A lone histidine supplies the only aromatic ring in a mostly helical patch of glutamyl-tRNA amidotransferase from an unclassified Candidatus Eisenbacteria organism. This protein, or possibly one domain of it, was the target for a series of variants of a 121-residue nanobody. All structures and binding effects described here were computed, and none was measured.

Target sequence: MTDTSILSRIQSDLIAAMKSQDAHALSTLRMLKAALMEAKTKKPKDTALSGEEENAVLQRYVKQRREAIEELSKRGEAERVASEEREIAVTMRYLPQPLAEGELEKLVRAAIARTGAAGPKDAGKVIGAVMAEVKGRAEGGVVSKLVRQALGG

Starting nanobody: QWQLVESGGGLVQAGGSLRLSCTASGFPVHDALYAWYRQTAGNEREWVAFIIVSGTTKYAKSVKGRFTISRDNAKNTVYLQMNSLKPEDTAVYYCATARFLTRHPGFSLYWGQGTPVTVSS

The predicted pose of the binder on its target:
């Protein structure tokens, strides 16, 4: 894991995108920088965001893009959906890689054991425990499906 | 040189099924959004379905539950499985892709030539 912050990487990549005239990357990177700077202003003076806090900002950005895709998709707005997907792709470059399927399944099984879950009625408790553990490296929909499957739907 | 070639259209009786294919050449099918549109004489093209890069699929209300879009990355092909066909589904069906271009601030649709489908009563 490098010591370079996401904000620093984004600032460096903004310079590269300006030189290469990559209009879409520039637009996305500016939005991400703005979101990180906004989050930083909520902290005490001279306090940097932690890596976890930076990840959360970017994960929120991705979630908002996915929500827009869902709404745009209902209307068949193919070009706008493609644009939102491109923003997600740029943003994901700065986030930790998603958990491997086997790793996520292990976390689900561990959460079932830890919470004492016995069946489908306990799904919400297990999902909550897994979501806290994955720290943005898995989508809630994927986790929910795996938990329900493991509890014997 | 990029091409989209539709195939699989034809004449079918109401209640029947057809599978349309859209084969891409010059680029991988998994890197872009693909959509099916259809057009009847005298009307604008109507969106039918799309599959986005992540694999999520969406459908127009008129076809939901009857049509399924899918892709086969090994064959570089997108499919539209059309079941329970109705005379109202008669149209020329077009495959389209929304391509990502590095120096382009937005997207534009690239269209195939179309494949005619006729559903008789």
């Amino acid at each position: 894991m490098t010591d370079t912050s996401i904000l620093s990487r984004i600032q460096s990549d903004l310079i590269a995108a300006m030189k290469s005239q990559d209009a879409h990357a520039l637009s996305t990177l500016r939005m991400l920088k703005a979101a990180l700077m906004e989050a930083k202003t909520k902290k005490p003076k001279d306090t940097a965001l932690s890596g976890e806090e930076e990840n959360a900002v970017l994960q929120r950005y991705v979630k908002q893009r996915r929500e827009a895709i869902e709404e745009l998709s209902k209307r068949g707005e193919a070009e706008r959906v493609a644009s939102e997907e491109r923003e997600i792709a740029v943003t994901m470059r700065y986030l930790p890689q998603p958990l491997a399927e086997g790793e996520l399944e292990k976390l689900v099984r561990a959460a079932i054991a830890r919470t004492g879950a016995a069946g489908p009625k306990d799904a919400g408790k297990v999902i909550g425990a897994v979501m806290a553990e994955v720290k943005g490296r898995a989508e809630g929909g994927v986790v929910s499906k795996l938990v329900r499957q493991a509890l014997g739907g | 040189q990029w091409q989209l070639v539709e195939s699989g259209g034809g004449l079918v009786q109401a209640g029947g099924s057809l599978r349309l294919s859209c084969t891409a050449s010059g680029f991988p099918v998994h890197d872009a959004l693909y959509a099916w549109y259809r057009q009847t004489a005298g009307n604008e093209r109507e969106w039918v379905a799309f599959i986005i890069v992540s694999g999520t699929t969406k459908y127009a209300k008129s076809v939901k539950g009857r049509f399924t879009i899918s892709r086969d990355n090994a064959k570089n092909t997108v499919y539209l499985q059309m079941n329970s066909l109705k005379p109202e589904d008669t149209a020329v069906y077009y495959c389209a892709t929304a391509r990502f271009l590095t120096r382009h601030p937005g997207f534009s649709l690239y269209w195939g030539q179309g494949t005619p489908v006729t559903v008789s009563s």

Residues are numbered sequentially along each chain, without an antibody numbering scheme. The starting nanobody, the first running best, could not be placed on the target with confidence.

## Positions 105 and 107

What alanine in place of Pro105 and tyrosine in place of Phe107 produced was essentially unaltered predicted binding. These substitutions removed a backbone constraint from the binder's CDR3 loop and added a hydroxyl to a nearby ring. Neither design had a reliable pose, so there were no contacts to compare, and the start remained the running best.

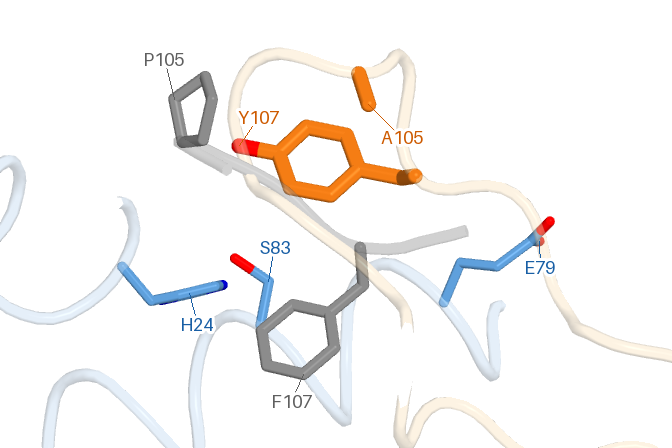
Ala105 and Tyr107 near target His24, Glu79 and Ser83, with old side chains in gray, new ones in orange and target residues in blue. In every panel, a dashed line is a polar contact in that particular model; the description keeps to bonds found in a majority of the models.

## Positions 54 and 100

Given glutamate in place of Ser54 in CDR2 and aspartate in place of Phe100 in CDR3, the variant was expected to fall short of the running best in binding. Its placement stayed uncertain. Added negative charge may suit a glutamate-rich site poorly, but no contacts were available to support that idea.

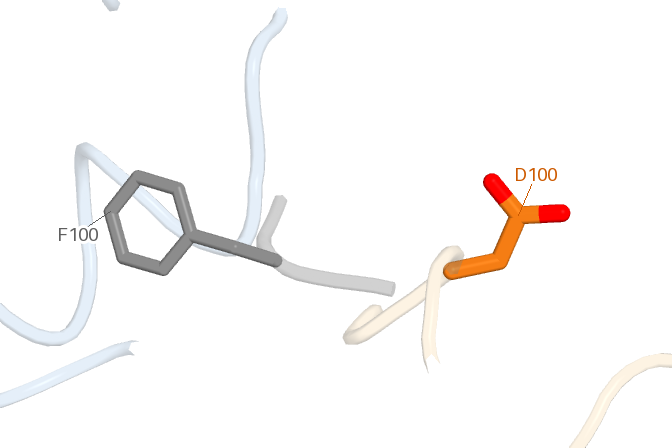
Aspartate in place of the binder's Phe100, with no target residue near enough to show.

## Position 33

With isoleucine in place of Leu33, the nanobody was predicted to bind more weakly. This CDR1 substitution kept the side chain's size and moved its branch closer to the backbone. Neither version docked convincingly, which left the loss unexplained, and leucine stayed.

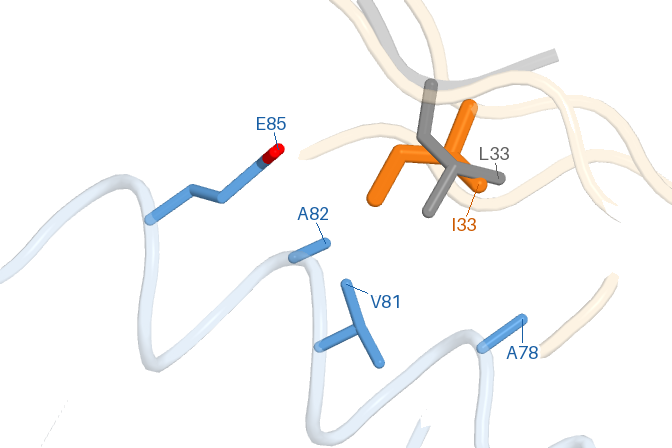
Isoleucine in place of Leu33, beside target Ala78, Val81, Ala82 and Glu85.

## Position 107

Proline in place of Phe107 seemed to enhance predicted affinity greatly. The nanobody now took up a well-defined position, with Pro107 in CDR3 resting against the target's Glu79 and the binder's Phe100 against target His24, Ala82, Ser83 and Arg86.

Proline restricts the backbone, so it may have held the loop in a shape that fitted the helix. Removing a bulky ring could also have helped. This variant became the running best.

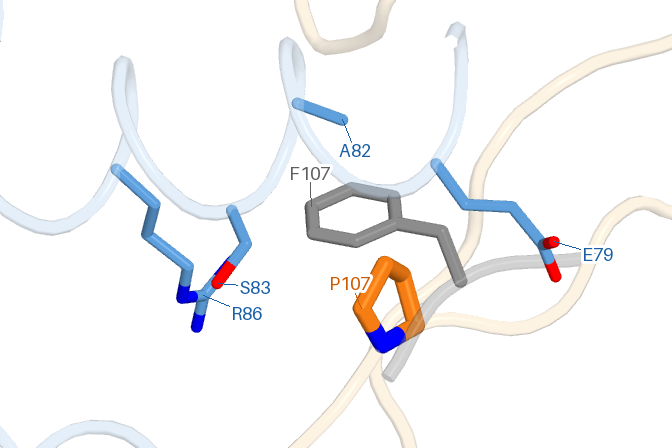
Proline in place of Phe107, with target Glu79, Ala82, Ser83 and Arg86.

## Positions 100 and 107

Assessed with methionine in place of Phe100 and leucine in place of Pro107, the binder underperformed the running best by a wide margin in predicted binding. Phe100's packing around target His24 and Arg86, and Pro107's against Glu79, gave way to an uncertain pose. Both new side chains were hydrophobic, which suggested that shape or rigidity mattered, although the two effects could not be separated.

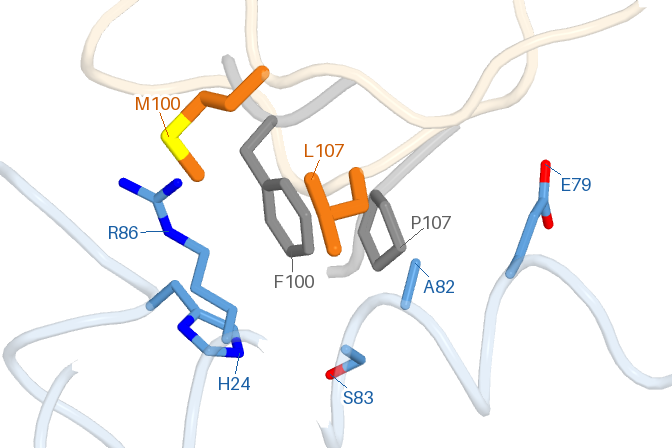
Methionine and leucine at binder positions 100 and 107, near target His24, Glu79, Ala82, Ser83 and Arg86.

## Position 58

Given tyrosine in place of Lys58 in CDR2, the model expected improved binding. Lysine had formed a salt bridge with target Glu70 and leaned on Ser73, and tyrosine kept only the Ser73 contact. Elsewhere, binder Leu33, Phe50 and Ile52 lost their packing against target Ala82, Val81 and Glu85, respectively.

Those losses did not explain a gain, though a flat ring may have covered the surface at Ser73 better than a flexible chain. Tyr58 joined Pro107 in the running best.

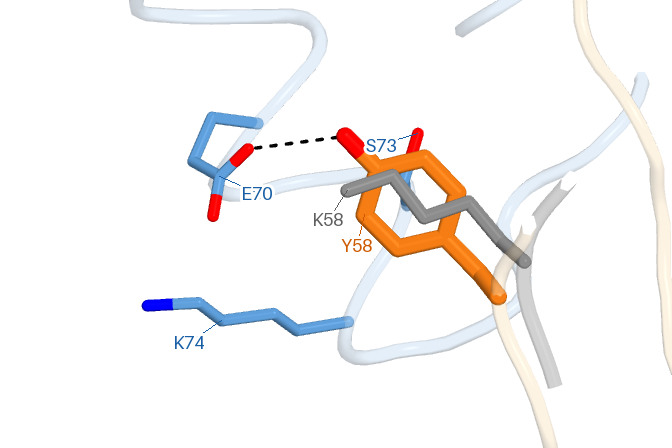
Tyrosine in place of Lys58, facing target Glu70, Ser73 and Lys74.

## Positions 58 and 102

What arginine in place of Tyr58 and valine in place of Thr102 produced was weaker computed binding. Arginine restored the salt bridge to target Glu70 and still touched Ser73, while valine in CDR3 lay against Gln21 as threonine had. Binder Leu33 regained target Ala82, and binder Ile52 and Ser54 met Glu85 through packing and a backbone hydrogen bond, respectively.

The extra contacts did not account for the result. An exposed salt bridge often earns little, because both charges must give up favorable interactions with water. Neither substitution was kept.

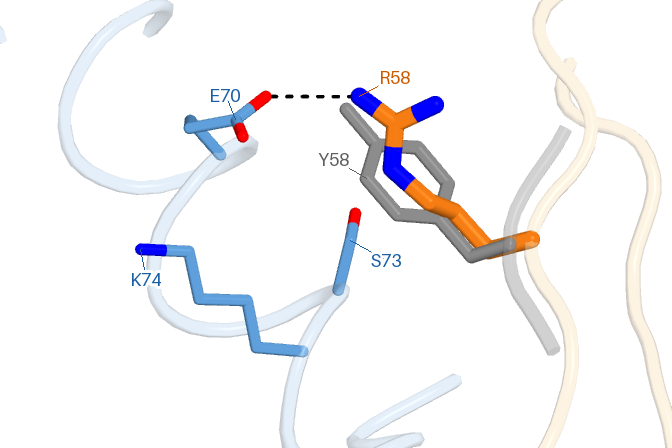
Arginine in place of Tyr58, alongside target Glu70, Ser73 and Lys74.

## Positions 34 and 102

Given methionine in place of Tyr34 and proline in place of Thr102, the variant was expected to surpass the running best in binding. Position 34 in CDR1 made no consistent target contact in either form, and Pro102 only grazed the target's Gln21, where threonine had packed.

The benefit may therefore have arisen within the binder, from a stiffer CDR3 or altered internal packing. Neither substitution could be credited alone, and both were carried forward.

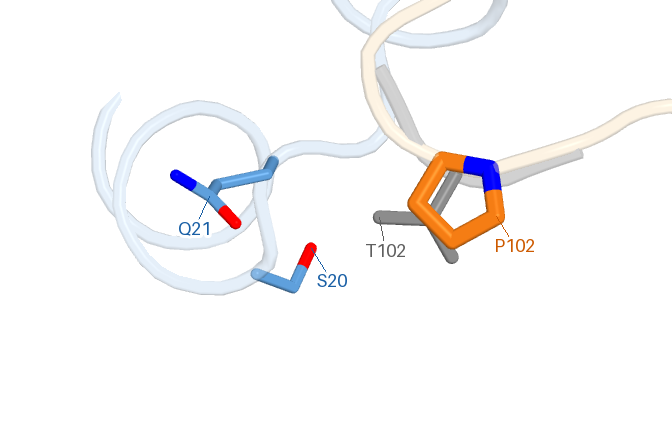
Proline in place of Thr102, near target Ser20 and Gln21.

## Position 104

With tyrosine in place of His104, the nanobody was modelled to bind about as strongly as before. Both rings merely brushed target Ala23 and His24, so this CDR3 position probably had little surface to gain or lose. The running best kept histidine.

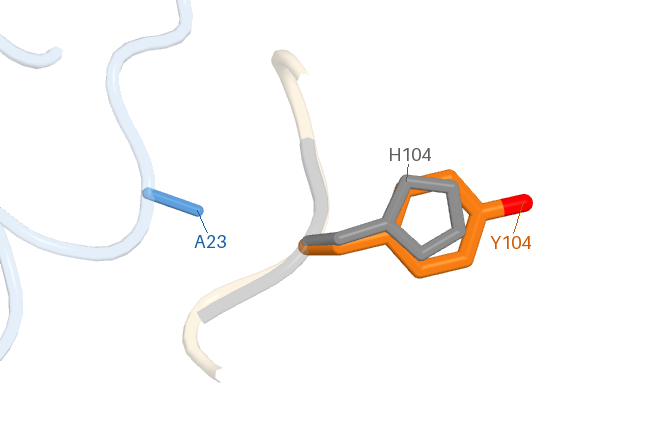
Tyrosine in place of His104, next to target Ala23.

## Position 30

Serine in place of His30 seemed to leave predicted affinity roughly intact. Neither side chain held a lasting contact with the target from this spot in CDR1, which fitted its indifference to a change in size. The substitution was not adopted.

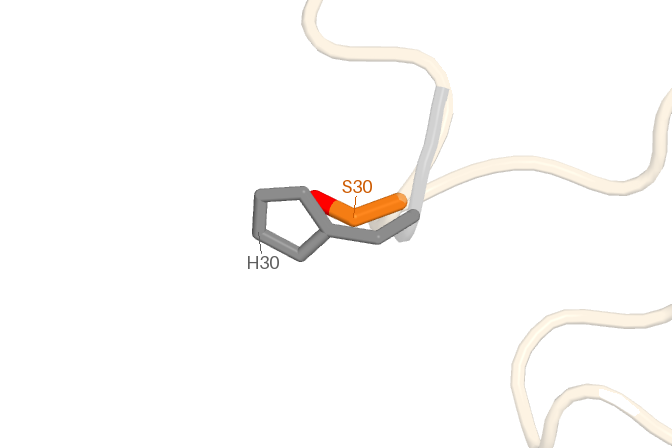
Serine in place of the binder's His30, with no target residue close enough to appear.

## Positions 58 and 100

Assessed with threonine in place of Tyr58 and arginine in place of Phe100, the binder fell far below the running best in predicted binding. In the running best, Tyr58 lay against target Ser73 and Lys74, and Phe100 sat among His24, Ala82, Ser83 and Arg86. Without those rings, the variant had no dependable pose. A positive charge beside the target's Arg86 may have added repulsion to the lost packing.

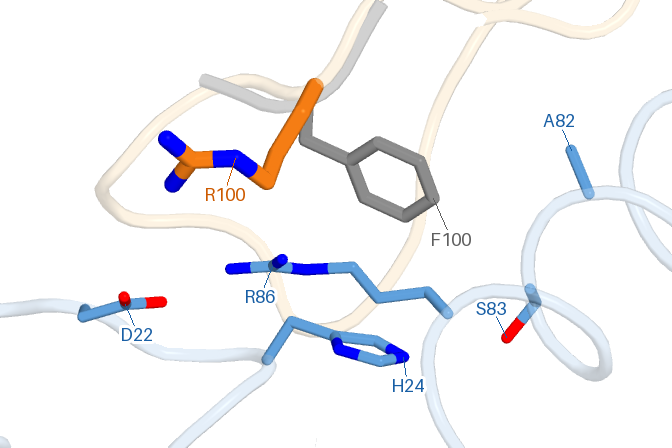
Arginine in place of Phe100, among target Asp22, His24, Ala82, Ser83 and Arg86.

## Positions 33 and 50

Given tyrosine in place of Leu33 and leucine in place of Phe50, the model expected sharply diminished binding. Leu33 had covered target Ala78 and Val81, while Phe50 in CDR2 lay across Ser73, Gly76 and Ala78. The variant could no longer be placed reliably.

Small target residues like these allow a close approach. Tyrosine may have crowded the patch, leucine may have left a gap, or both.

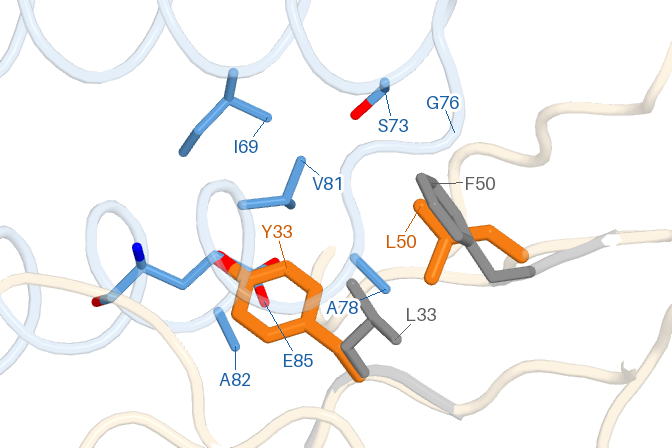
Tyrosine and leucine at binder positions 33 and 50, overlaid on the earlier pose near target Ser73, Gly76, Ala78 and Val81.

## Position 58 again

What phenylalanine in place of Tyr58 produced was nearly unchanged computed binding. The ring still rested on target Ser73, although the Lys74 contact disappeared. Because this substitution removed only a hydroxyl, it suggested that the ring was the useful part of tyrosine. Tyr58 remained in the running best.

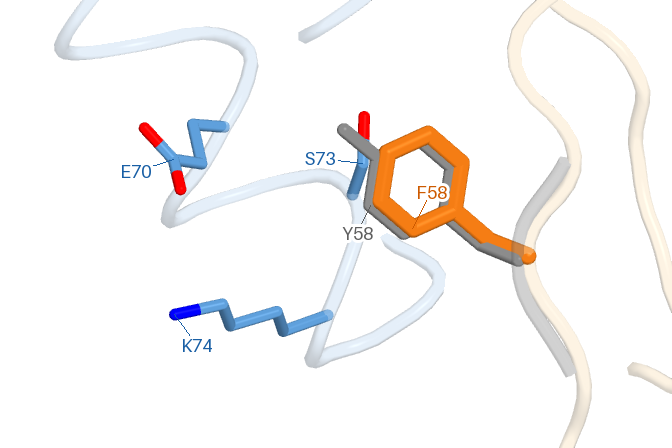
Phenylalanine in place of Tyr58, with target Glu70, Ser73 and Lys74.

## Position 109

Given histidine in place of Leu109 in CDR3, the variant was expected to bind less well than the running best. Leucine had packed against target Glu79 and made a backbone hydrogen bond to it. Histidine also packed there and formed a hydrogen bond, but the backbone bond was gone. A polar side chain apparently made a poor trade for that arrangement, and leucine stayed.

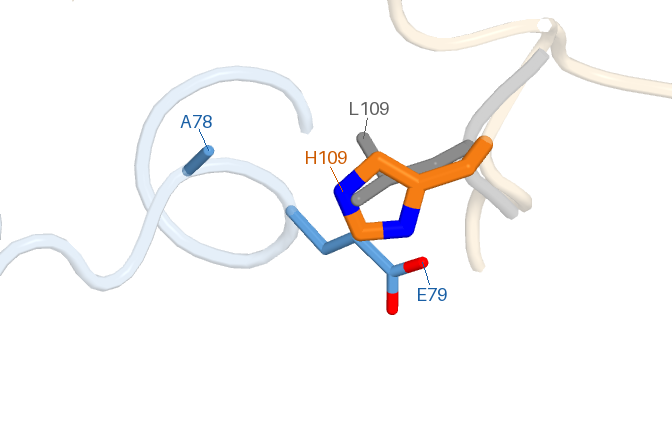
Histidine in place of Leu109, beside target Ala78 and Glu79.

## Positions 50 and 100

With proline in place of Phe50 and leucine in place of Phe100, the nanobody was predicted to bind far more weakly. One ring had covered the target around Gly76, the other had reached between His24 and Arg86, and their replacement left the pose unresolved. Proline may have distorted the strand leading into CDR2, and leucine offered less surface than phenylalanine. Either could have driven the loss.

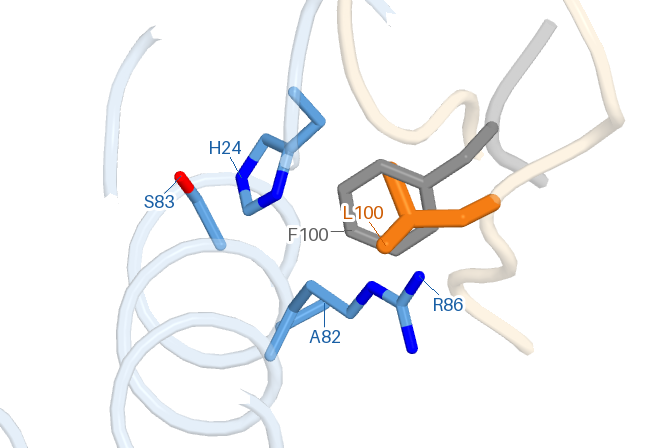
Leucine in place of Phe100, near target His24, Ala82, Ser83 and Arg86.

## Positions 58 and 109

Leucine in place of Tyr58 and isoleucine in place of Leu109 seemed to diminish predicted affinity severely. Leu58 touched target Ser73 but not Lys74. Ile109 preserved the packing and backbone hydrogen bond to Glu79 and also reached Ala78.

The changes spread further. In the binder's framework, Trp47 exchanged target Arg75 for Ser73 and Lys74, and Tyr37 gained a hydrogen bond to the backbone of Gly76. Binder Arg103 lost its backbone-to-backbone hydrogen bond with target Gln21. The interface may have shifted unfavorably, but these mixed changes did not clearly explain so large a drop. The variant was set aside.

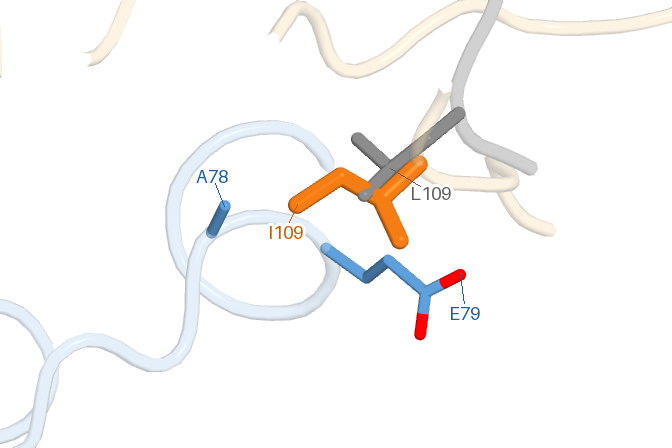
Isoleucine in place of Leu109, with target Ala78 and Glu79.

## What this target wants from a binder

The best design overall carried methionine in place of Tyr34, tyrosine in place of Lys58, and prolines in place of Thr102 and Phe107. Its predicted binding was far better than the start's, and its interface was modelled with confidence.

Final nanobody: QWQLVESGGGLVQAGGSLRLSCTASGFPVHDALMAWYRQTAGNEREWVAFIIVSGTTYYAKSVKGRFTISRDNAKNTVYLQMNSLKPEDTAVYYCATARFLPRHPGPSLYWGQGTPVTVSS

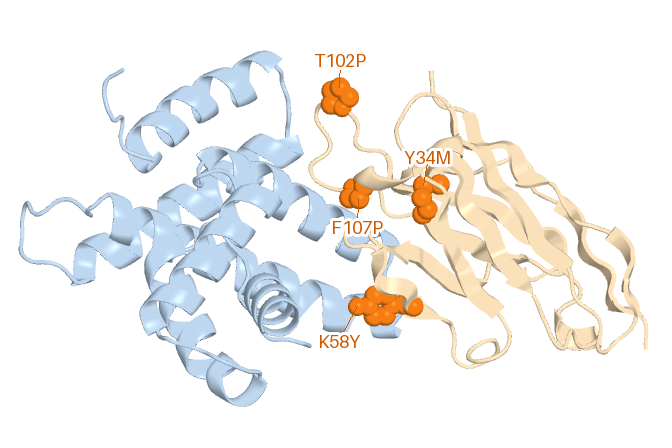
The final complex, with the target in pale blue, the binder in pale orange and side chains that differ from the start as orange spheres.

The predictions favor a binder that lays rings and nonpolar side chains along this charged, helical surface. The clearest preference is for proline at binder position 107, against target Glu79. Nearby, leucine at 109 is favored for packing on the same glutamate while its backbone forms a hydrogen bond to it. Position 58 does best with tyrosine or phenylalanine over target Ser73.

The predictions also favor keeping binder Leu33 on target Ala78 and Val81, Phe50 across Ser73, Gly76 and Ala78, and Phe100 among His24, Ala82, Ser83 and Arg86. Every variant that replaced one of these fared worse, although the phenylalanines were only changed alongside other residues. Met34 and Pro102 are favored as a pair despite scarcely meeting the target. The rest of the modelled interface comes from binder Trp47 on target Arg75 and Gly76, Pro105 on Ala23, and the packing and hydrogen bonds of Val53 with Glu85 and Arg103 with Gln21.

Binder positions 30 and 104 each tolerated the one substitution tried. The changes to avoid, on these predictions, are swapping the rings at 50, 58 and 100 for charged or aliphatic side chains, putting histidine at 109, and choosing a residue simply because it adds a salt bridge.